# Shaping an antibody interface against SoxA

A tryptophan set in a loop is the landmark of this site on SoxA, the L-cysteine S-thiosulfotransferase subunit from Chlorobaculum tepidum. The site also includes prolines, lysines and glutamates. The binder is an antibody Fv, and residues are numbered sequentially along each chain shown.

Target sequence: EVNYQALVDADVKAFQGFFRKEFPDVKLEDFGNGVYALDEDARKQWKEMEEFPPYELDVEAGKALFNKPFANGKSLASCFPNGGAVRGMYPYFDEKRKEVVTLEMAINECRVANGEKPYAWEKGDIARVSAYIASISRGQKVDVKVKSKAAYDAYMKGKKFFYAKRGQLNMSCSGCHMEYAGRHLRAEIISPALGHTTHFPVFRSKWGEIGTLHRRYAGCSNNIGAKPFAPQSEEYRDLEFFQTVMSNGLKYNGPASRK

Starting design: VH: QLQLQESGPGLVKPSETLSLTCTVSGGSISDYWYYWGWIRQPPGKGLEWIGRIYYEGFTAYNPSLKSRVTISVDTSKNQFSLKLSSVTAADTAVYYCARTPWNSNGYFDYWGQGTLVTVSS VL: SYVLTQPPSVSVAPGQTARITCGGNDIGSISVHWYQQPPGQAPVVVVYYDDDRPSGIPERFSGSNSGNTATLTISRVEAGDEAVYYCQVWDSSSKHYVFGGGTKLTVL

This is the structural model for those sequences.
Amino acid sequence: EVNYQALVDADVKAFQGFFRKEFPDVKLEDFGNGVYALDEDARKQWKEMEEFPPYELDVEAGKALFNKPFANGKSLASCFPNGGAVRGMYPYFDEKRKEVVTLEMAINECRVANGEKPYAWEKGDIARVSAYIASISRGQKVDVKVKSKAAYDAYMKGKKFFYAKRGQLNMSCSGCHMEYAGRHLRAEIISPALGHTTHFPVFRSKWGEIGTLHRRYAGCSNNIGAKPFAPQSEEYRDLEFFQTVMSNGLKYNGPASRK
Amino acid sequence: QLQLQESGPGLVKPSETLSLTCTVSGGSISDYWYYWGWIRQPPGKGLEWIGRIYYEGFTAYNPSLKSRVTISVDTSKNQFSLKLSSVTAADTAVYYCARTPWNSNGYFDYWGQGTLVTVSS
Amino acid sequence: SYVLTQPPSVSVAPGQTARITCGGNDIGSISVHWYQQPPGQAPVVVVYYDDDRPSGIPERFSGSNSGNTATLTISRVEAGDEAVYYCQVWDSSSKHYVFGGGTKLTVL
């Protein structure tokens, strides 16, 4: 009997060990803050911005959407335990359907199950609801389990995706966010991959609005000259699963502001 | 209440392009929750998936047909369509349109009635 | 590409139990769906995600999936159950839906 969790835990140790070696002065828990953990000037600016964060209105709108009655009298609050403080439950591998379930997937499943139209996947109200749920879940532990062969297969697809070179630039997620983490790219510092998924959804100044992790994945694909996959595709859900497993032991800290 | 209906020529000559349309009623093709697909069945034989489309244009195709198949969507008409180029007698089949939930492990929850397309000189 | 193997036919007496198998390498790690296709009609899903039933499908239809075999079980078979039954999976390596060859259920 293969112990898939042990194989995955070894990968987590190696992955996090890479970043501990490359950034020995950064506490493990601070990698969820991305470049703000690496650069003192960026951190000072970020702390000032967090007094009045740009996503504040999105969180309030998300709260309203979370509690808004459906035509049948239920609401998103009817589908989620713990008053909606559930960011720490996602993503997970659903052993029944044998696929990864993301928070955005669960939000739209609740809506469709109750006769409502699903939200668009990448931005807008899905991101606002996600931001509210994240805001009330801050500090929940990242603890993604990989216990079955089916879950391990999904994990491995995400791992292969993360390390695969793609597009006209022949670049991978790992090339930028491990090999070049901490380096400058124009006016920006390339963030380390560790902790990437813990702080989504993000309000990006480049977007002028809040958006989801999978919107960011599509943007990164375009930047290297690769055709993006569909939002919430098997590829992007498995990538999110792998990346979040690599952050086991960190804490969820979304929503966040980024450039 | 949701209905899917295939339409198009029932006879196509070899080497030409097979062209079918699926009209969706009682629901919207622009629904973020669904993929829209084509499945065929040669007479007396089993089911073969052709491909699917998400209304924003993301497609996946059966690798054995990929070089000859195009699926497209017209959201203003609430329709999606199939084109299969360079047909032969082996492409004679009943063609079904069908809906599946957006996830890749989904199943086809609504099917059209099917339309027979015969490839013959 | 992933291969699904079904027996071409199964015969069963009315009131008895029919078992229709769908074989595949490690199919227990994949979600399996089952369709009933009566003569001259479009397929209809009768079991999905291995063992769930859509609303309107009698509970005498059930499914199981483990190891290398998924099974559709029809208890207390009726003449109206006579149809061709297909299993279906998603093959994530080749990115397509795969159907089994179909099993004709005959009720004698």

All structures and outcomes here are computed predictions, and none comes from an experiment. Each variant is built on and compared with the current lead, which at first is the starting design.

## Aspartates in CDR-L2 and CDR-H1

If we introduce glutamine in place of light-chain Asp52, should we expect the binder to improve?

Result: No, expect a large decline. Asp52 forms a salt bridge with the target's Lys96. Glutamine is polar but uncharged, so the missing charge may be the cause. The variant cannot be placed reliably on the target, however, and its contacts are unknown.

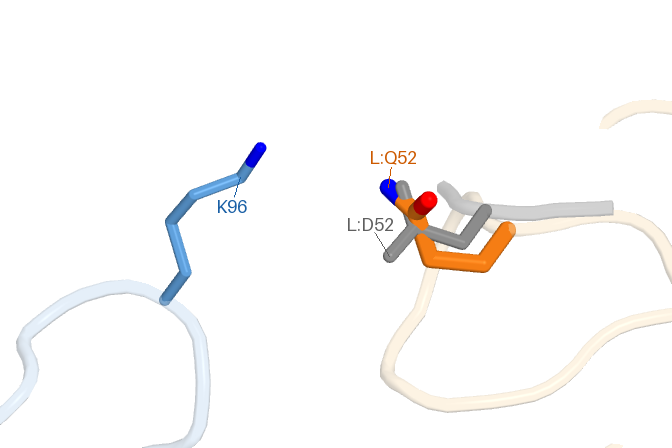
Glutamine (orange) in place of light-chain Asp52 (gray), with the target's Lys96 (blue). Dashes in these pictures mark polar contacts in a single prediction; some don't hold up in repeat predictions, and the text doesn't count them.

What's the verdict on serine in place of heavy-chain Asp31?

Result: Unfavourable, with much weaker predicted binding. Asp31 rests against the target's Pro118, while the serine variant yields no trustworthy bound structure. A shorter side chain might cover the proline less well, but that contact alone hardly explains so large a drop.

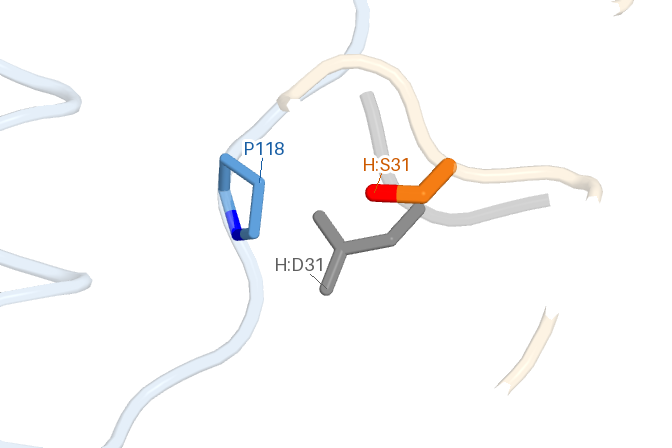
Serine in place of heavy-chain Asp31, with the target's Pro118.

## The CDR-H3 loop

In which direction does leucine in place of heavy-chain Ser104 shift predicted affinity?

Result: Sharply downward. Ser104 only grazes the target's Glu99, Glu234 and Arg237. A bulky hydrocarbon side chain plausibly fits poorly among these charged groups, although there is no dependable model of the leucine complex to confirm it.

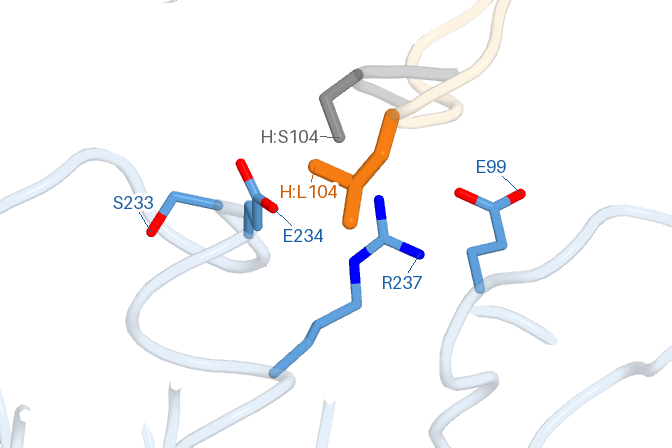
Leucine in place of heavy-chain Ser104, with the target's Glu99, Ser233, Glu234 and Arg237.

With threonine in place of heavy-chain Asn103, is binding tightened or loosened?

Result: Tightened, according to the prediction. Asparagine both touches and hydrogen-bonds to the target's Glu99. Threonine keeps the contact without the bond, while neighbouring heavy-chain Ser104 gains a backbone hydrogen bond to that glutamate. The benefit may therefore lie in how the loop settles. This variant becomes the current lead.

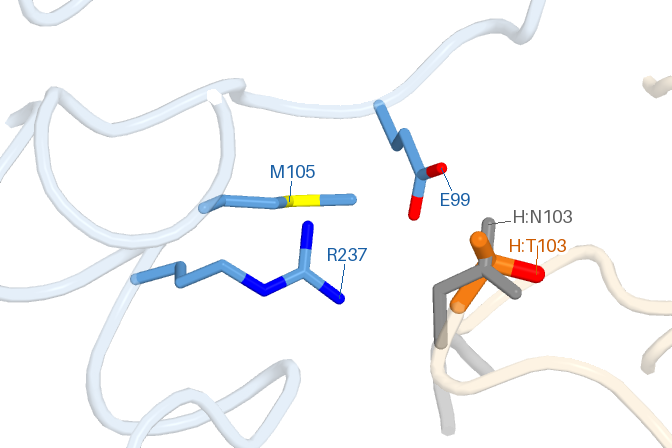
Threonine in place of heavy-chain Asn103, with the target's Glu99, Met105 and Arg237.

Should we expect an improvement from aspartate in place of heavy-chain Ser104?

Result: No, expect a decline. In the current lead, Ser104 hydrogen-bonds to the target's Glu99 through both backbone and side chain. Aspartate bonds instead to the backbone of the target's Glu234, bringing its negative charge close to Glu234 and Glu235. Nearby, heavy-chain Thr103 gains a bond to Glu99, but heavy-chain Trp102 loses its bond to the target's Gln232 backbone.

Repulsion probably outweighs the new bonds. Taken with the leucine variant, this suggests that the position suits a small, neutral, polar residue.

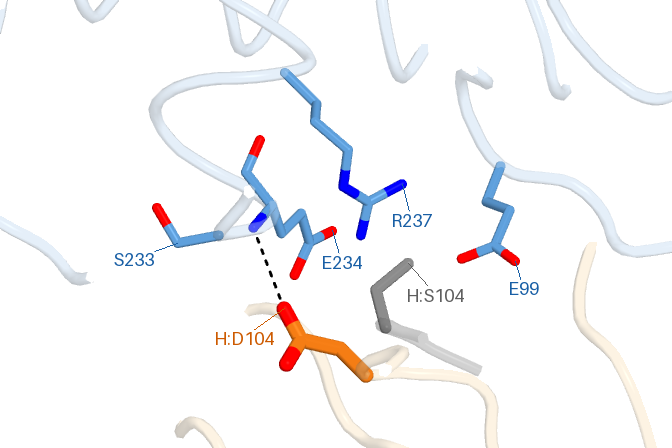
Aspartate in place of heavy-chain Ser104, with the target's Glu99, Ser233, Glu234 and Arg237.

What's the verdict on tyrosine in place of heavy-chain Trp102?

Result: Favourable, with a large gain in predicted binding. Tryptophan lies against the target's Trp121, Ala230 and Gln232 and hydrogen-bonds to the Gln232 backbone. Tyrosine stays against Trp121 and Gln232 but bonds to the backbone of the target's Pro231, and heavy-chain Ser104 now nestles against the target's Glu99. The smaller ring may fit better while still offering an aromatic face and a hydrogen-bond donor. The change is carried forward.

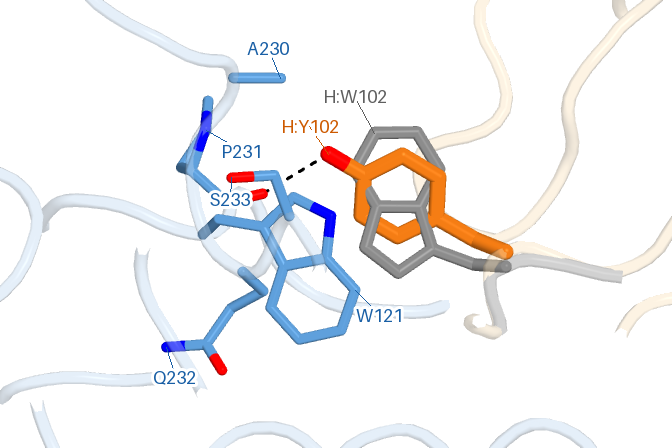
Tyrosine in place of heavy-chain Trp102, with the target's Trp121, Ala230, Pro231, Gln232 and Ser233.

## Aromatic residues in CDR-H1 and CDR-H2

Which way does affinity move with alanine in place of heavy-chain Tyr32?

Result: Upward; affinity is predicted to rise. Tyrosine spreads over the target's Pro118, Tyr119, Ala120 and Trp121. Alanine still touches Pro118 and Trp121 and keeps the backbone hydrogen bond to Trp121, which needs no particular side chain. The ring appears dispensable, though the contacts do not show why removing it helps. Alanine joins the current lead.

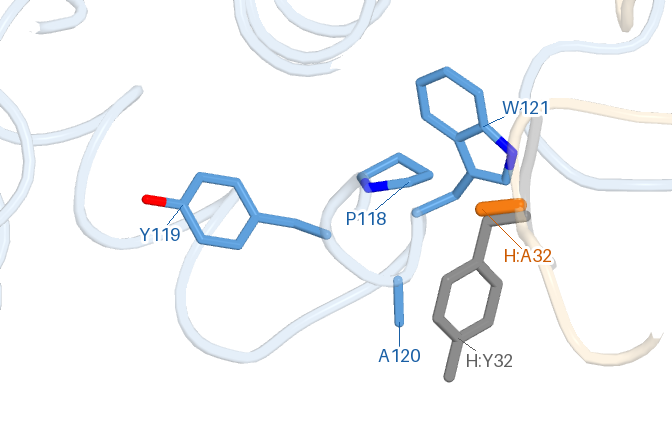
Alanine in place of heavy-chain Tyr32, with the target's Pro118, Tyr119, Ala120 and Trp121.

Does isoleucine in place of heavy-chain Phe58 tighten or loosen binding?

Result: It loosens it, by the look of the model. Phenylalanine spans the target's Phe229, Ala230 and Pro231, whereas isoleucine reaches only Ala230. Heavy-chain Tyr54 gains a hydrogen bond to the target's Trp121, but heavy-chain Thr103 slips off the target's Glu99 and light-chain Tyr49 loses its backbone bond to the target's Lys96. Isoleucine is hydrophobic too, so the ring's breadth probably matters. Phe58 stays.

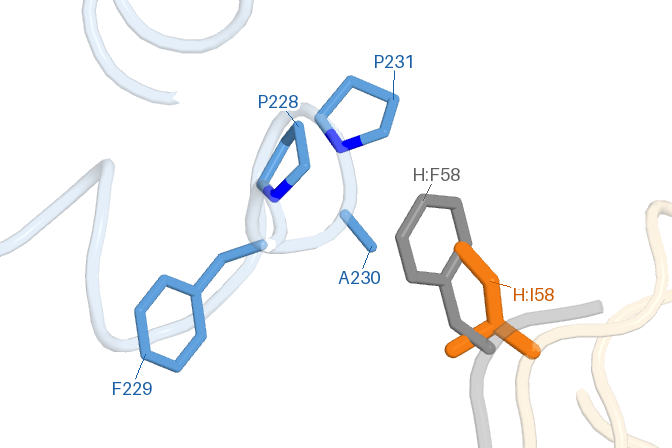
Isoleucine in place of heavy-chain Phe58, with the target's Pro228, Phe229, Ala230 and Pro231.

## The charged patches and the rim

If we introduce methionine in place of heavy-chain Ala60 together with tryptophan in place of light-chain Asp51, should the binder improve?

Result: No, a decline is expected. Ala60 has no lasting target contact, and methionine merely brushes the target's Glu235. Asp51 forms a salt bridge with the target's Lys96, which tryptophan scarcely reaches, and light-chain Tyr49 loses its backbone bond to that lysine. New packing elsewhere, against the target's Pro231 and Lys157, does not appear to compensate. The lost salt bridge is a plausible cause, but neither change is tested alone.

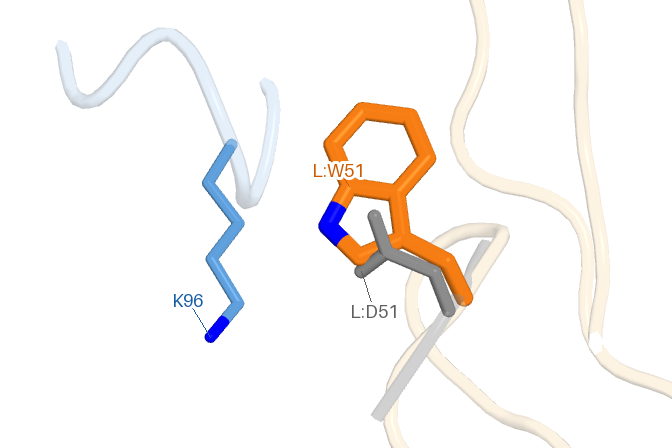
Tryptophan in place of light-chain Asp51, with the target's Lys96.

What's the verdict on tyrosine in place of heavy-chain Thr103?

Result: Neutral. Predicted binding is about the same. Threonine contacts only the target's Glu99. Tyrosine also reaches the target's Arg97 and Met105 and hydrogen-bonds to its Glu109, while heavy-chain Asn105 gains a backbone bond to Glu99. The cost of stripping water from polar groups may offset these additions. Threonine remains.

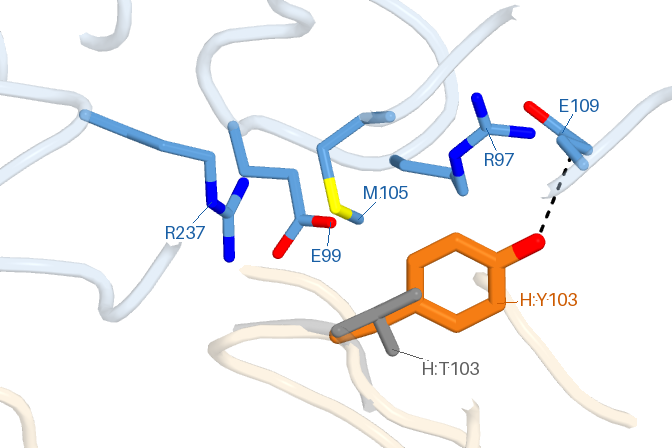
Tyrosine in place of heavy-chain Thr103, with the target's Arg97, Glu99, Met105, Glu109 and Arg237.

In which direction does affinity shift with glutamine in place of heavy-chain Ala60 and arginine in place of light-chain Ile30?

Result: Upward; a rise in affinity is predicted. Glutamine skims the target's Glu235, where alanine has no steady contact. Arginine, like isoleucine, only just meets the target's Lys98.

The clearer differences lie elsewhere. Heavy-chain Phe58 gains contact with the target's Ser233, and heavy-chain Ser104 hydrogen-bonds to the target's Glu234. Light-chain Ser31 moves its bond along the target backbone from Arg97 to Lys96, while heavy-chain Asn105 releases the backbone of Arg97 and Lys98. A subtle reseating may explain the gain, which cannot be assigned to either change alone. Both enter the current lead.

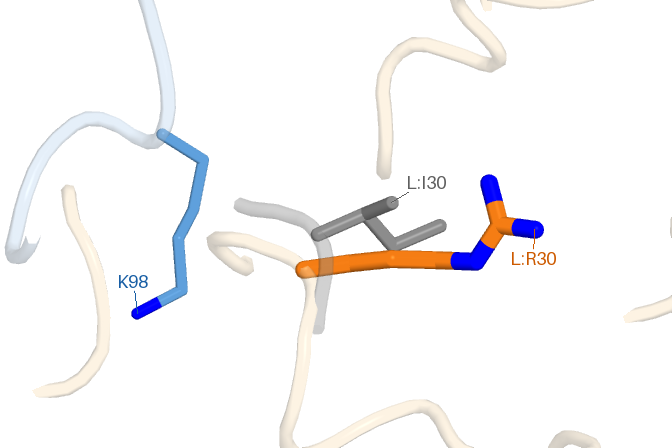
Arginine in place of light-chain Ile30, with the target's Lys98.

With histidine in place of heavy-chain Thr103, is binding tightened or loosened?

Result: Seemingly neither, as modelled. Histidine keeps threonine's contact with the target's Glu99, adds a hydrogen bond to it and leans on the target's Arg97. Heavy-chain Ser104 meanwhile loses its packing against Glu99. As with tyrosine, a wider reach brings no clear advantage, and threonine is kept.

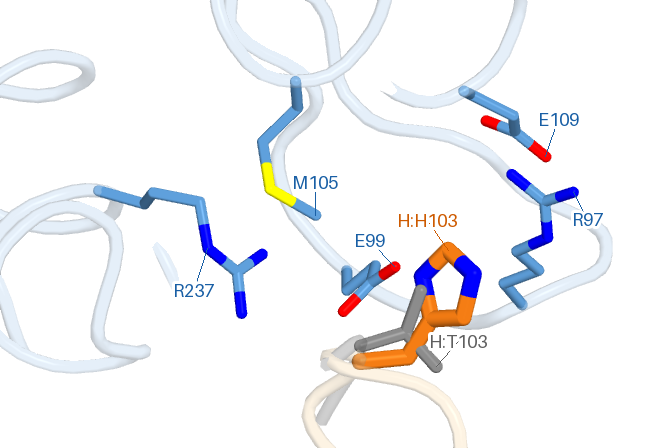
Histidine in place of heavy-chain Thr103, with the target's Arg97, Glu99, Met105, Glu109 and Arg237.

Should we expect aspartate in place of light-chain Ser31 to improve the binder?

Result: No, expect a steep decline. Serine hydrogen-bonds to the backbone of the target's Lys96. Aspartate instead lies against the target's Arg97 and Lys98, forming a salt bridge with the latter, and light-chain Lys95 gains a bridge to the target's Glu235.

However, light-chain Asp26 loses its salt bridge with the target's Lys149. Heavy-chain Ser104 also loses its packing against the target's Glu99 and its bond to Glu234. A locally attractive charge pair may be pulling the wider interface out of register. Serine stays.

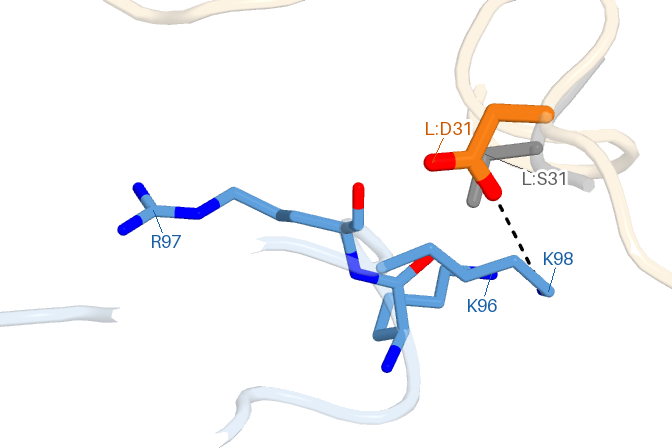
Aspartate in place of light-chain Ser31, with the target's Lys96, Arg97 and Lys98.

What's the verdict on methionine in place of heavy-chain Tyr34?

Result: Neutral, with predicted binding essentially unchanged. Tyrosine makes only glancing contact with the target's Val112, and methionine has no consistent partner, which may explain the tolerance. Heavy-chain Asp31 also loses contact with the target's Pro118 at no evident cost, so that packing is unlikely to be the whole reason Asp31 matters. Tyr34 is retained.

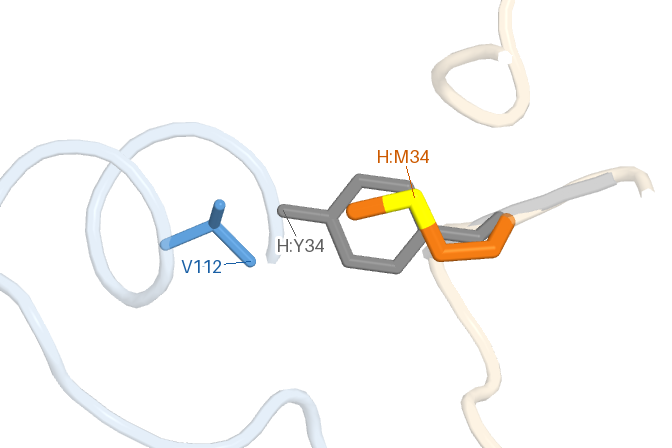
Methionine in place of heavy-chain Tyr34, with the target's Val112.

## The whole interface

The best design of the series carries heavy-chain Ala32, Gln60, Tyr102 and Thr103, along with light-chain Arg30. It is predicted to bind far better than the starting design, and its interface is modelled with confidence.

Final design: VH: QLQLQESGPGLVKPSETLSLTCTVSGGSISDAWYYWGWIRQPPGKGLEWIGRIYYEGFTQYNPSLKSRVTISVDTSKNQFSLKLSSVTAADTAVYYCARTPYTSNGYFDYWGQGTLVTVSS VL: SYVLTQPPSVSVAPGQTARITCGGNDIGSRSVHWYQQPPGQAPVVVVYYDDDRPSGIPERFSGSNSGNTATLTISRVEAGDEAVYYCQVWDSSSKHYVFGGGTKLTVL

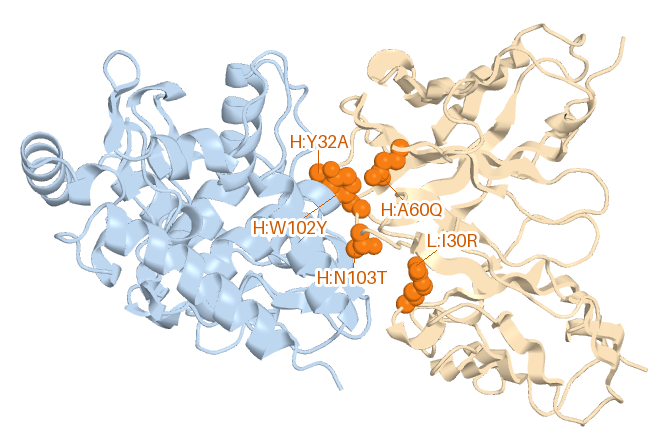
The final complex, with the target pale blue, the binder pale orange and the side chains that differ from the start as orange spheres.

Around the target's Trp121 and its loop from Phe229 to Ser233, the predictions favour fit over bulk. On the heavy chain, that means tyrosine over tryptophan at 102, phenylalanine over isoleucine at 58, and alanine over tyrosine at 32. Heavy-chain Trp33 packs broadly from the target's Met105 to Trp121, though no variant tests it. Heavy-chain Asp31 is strongly preferred to serine, for unclear reasons.

Between the target's Glu99 and Glu234, they favour a small, neutral hydrogen-bonding residue, heavy-chain Ser104. Next door at 103, threonine beats asparagine, and tyrosine or histidine does about as well as threonine.

Facing the target's Lys96, they favour acidic light-chain Asp52, probably Asp51 as well, and neutral light-chain Ser31 for the backbone contact. Heavy-chain Gln60 and light-chain Arg30 are supported only as a pair.

The predictions argue against hydrophobic bulk or negative charge at heavy-chain 104, against removing the acids that face the target's Lys96, and against adding a salt bridge at light-chain 31 at the expense of contacts elsewhere.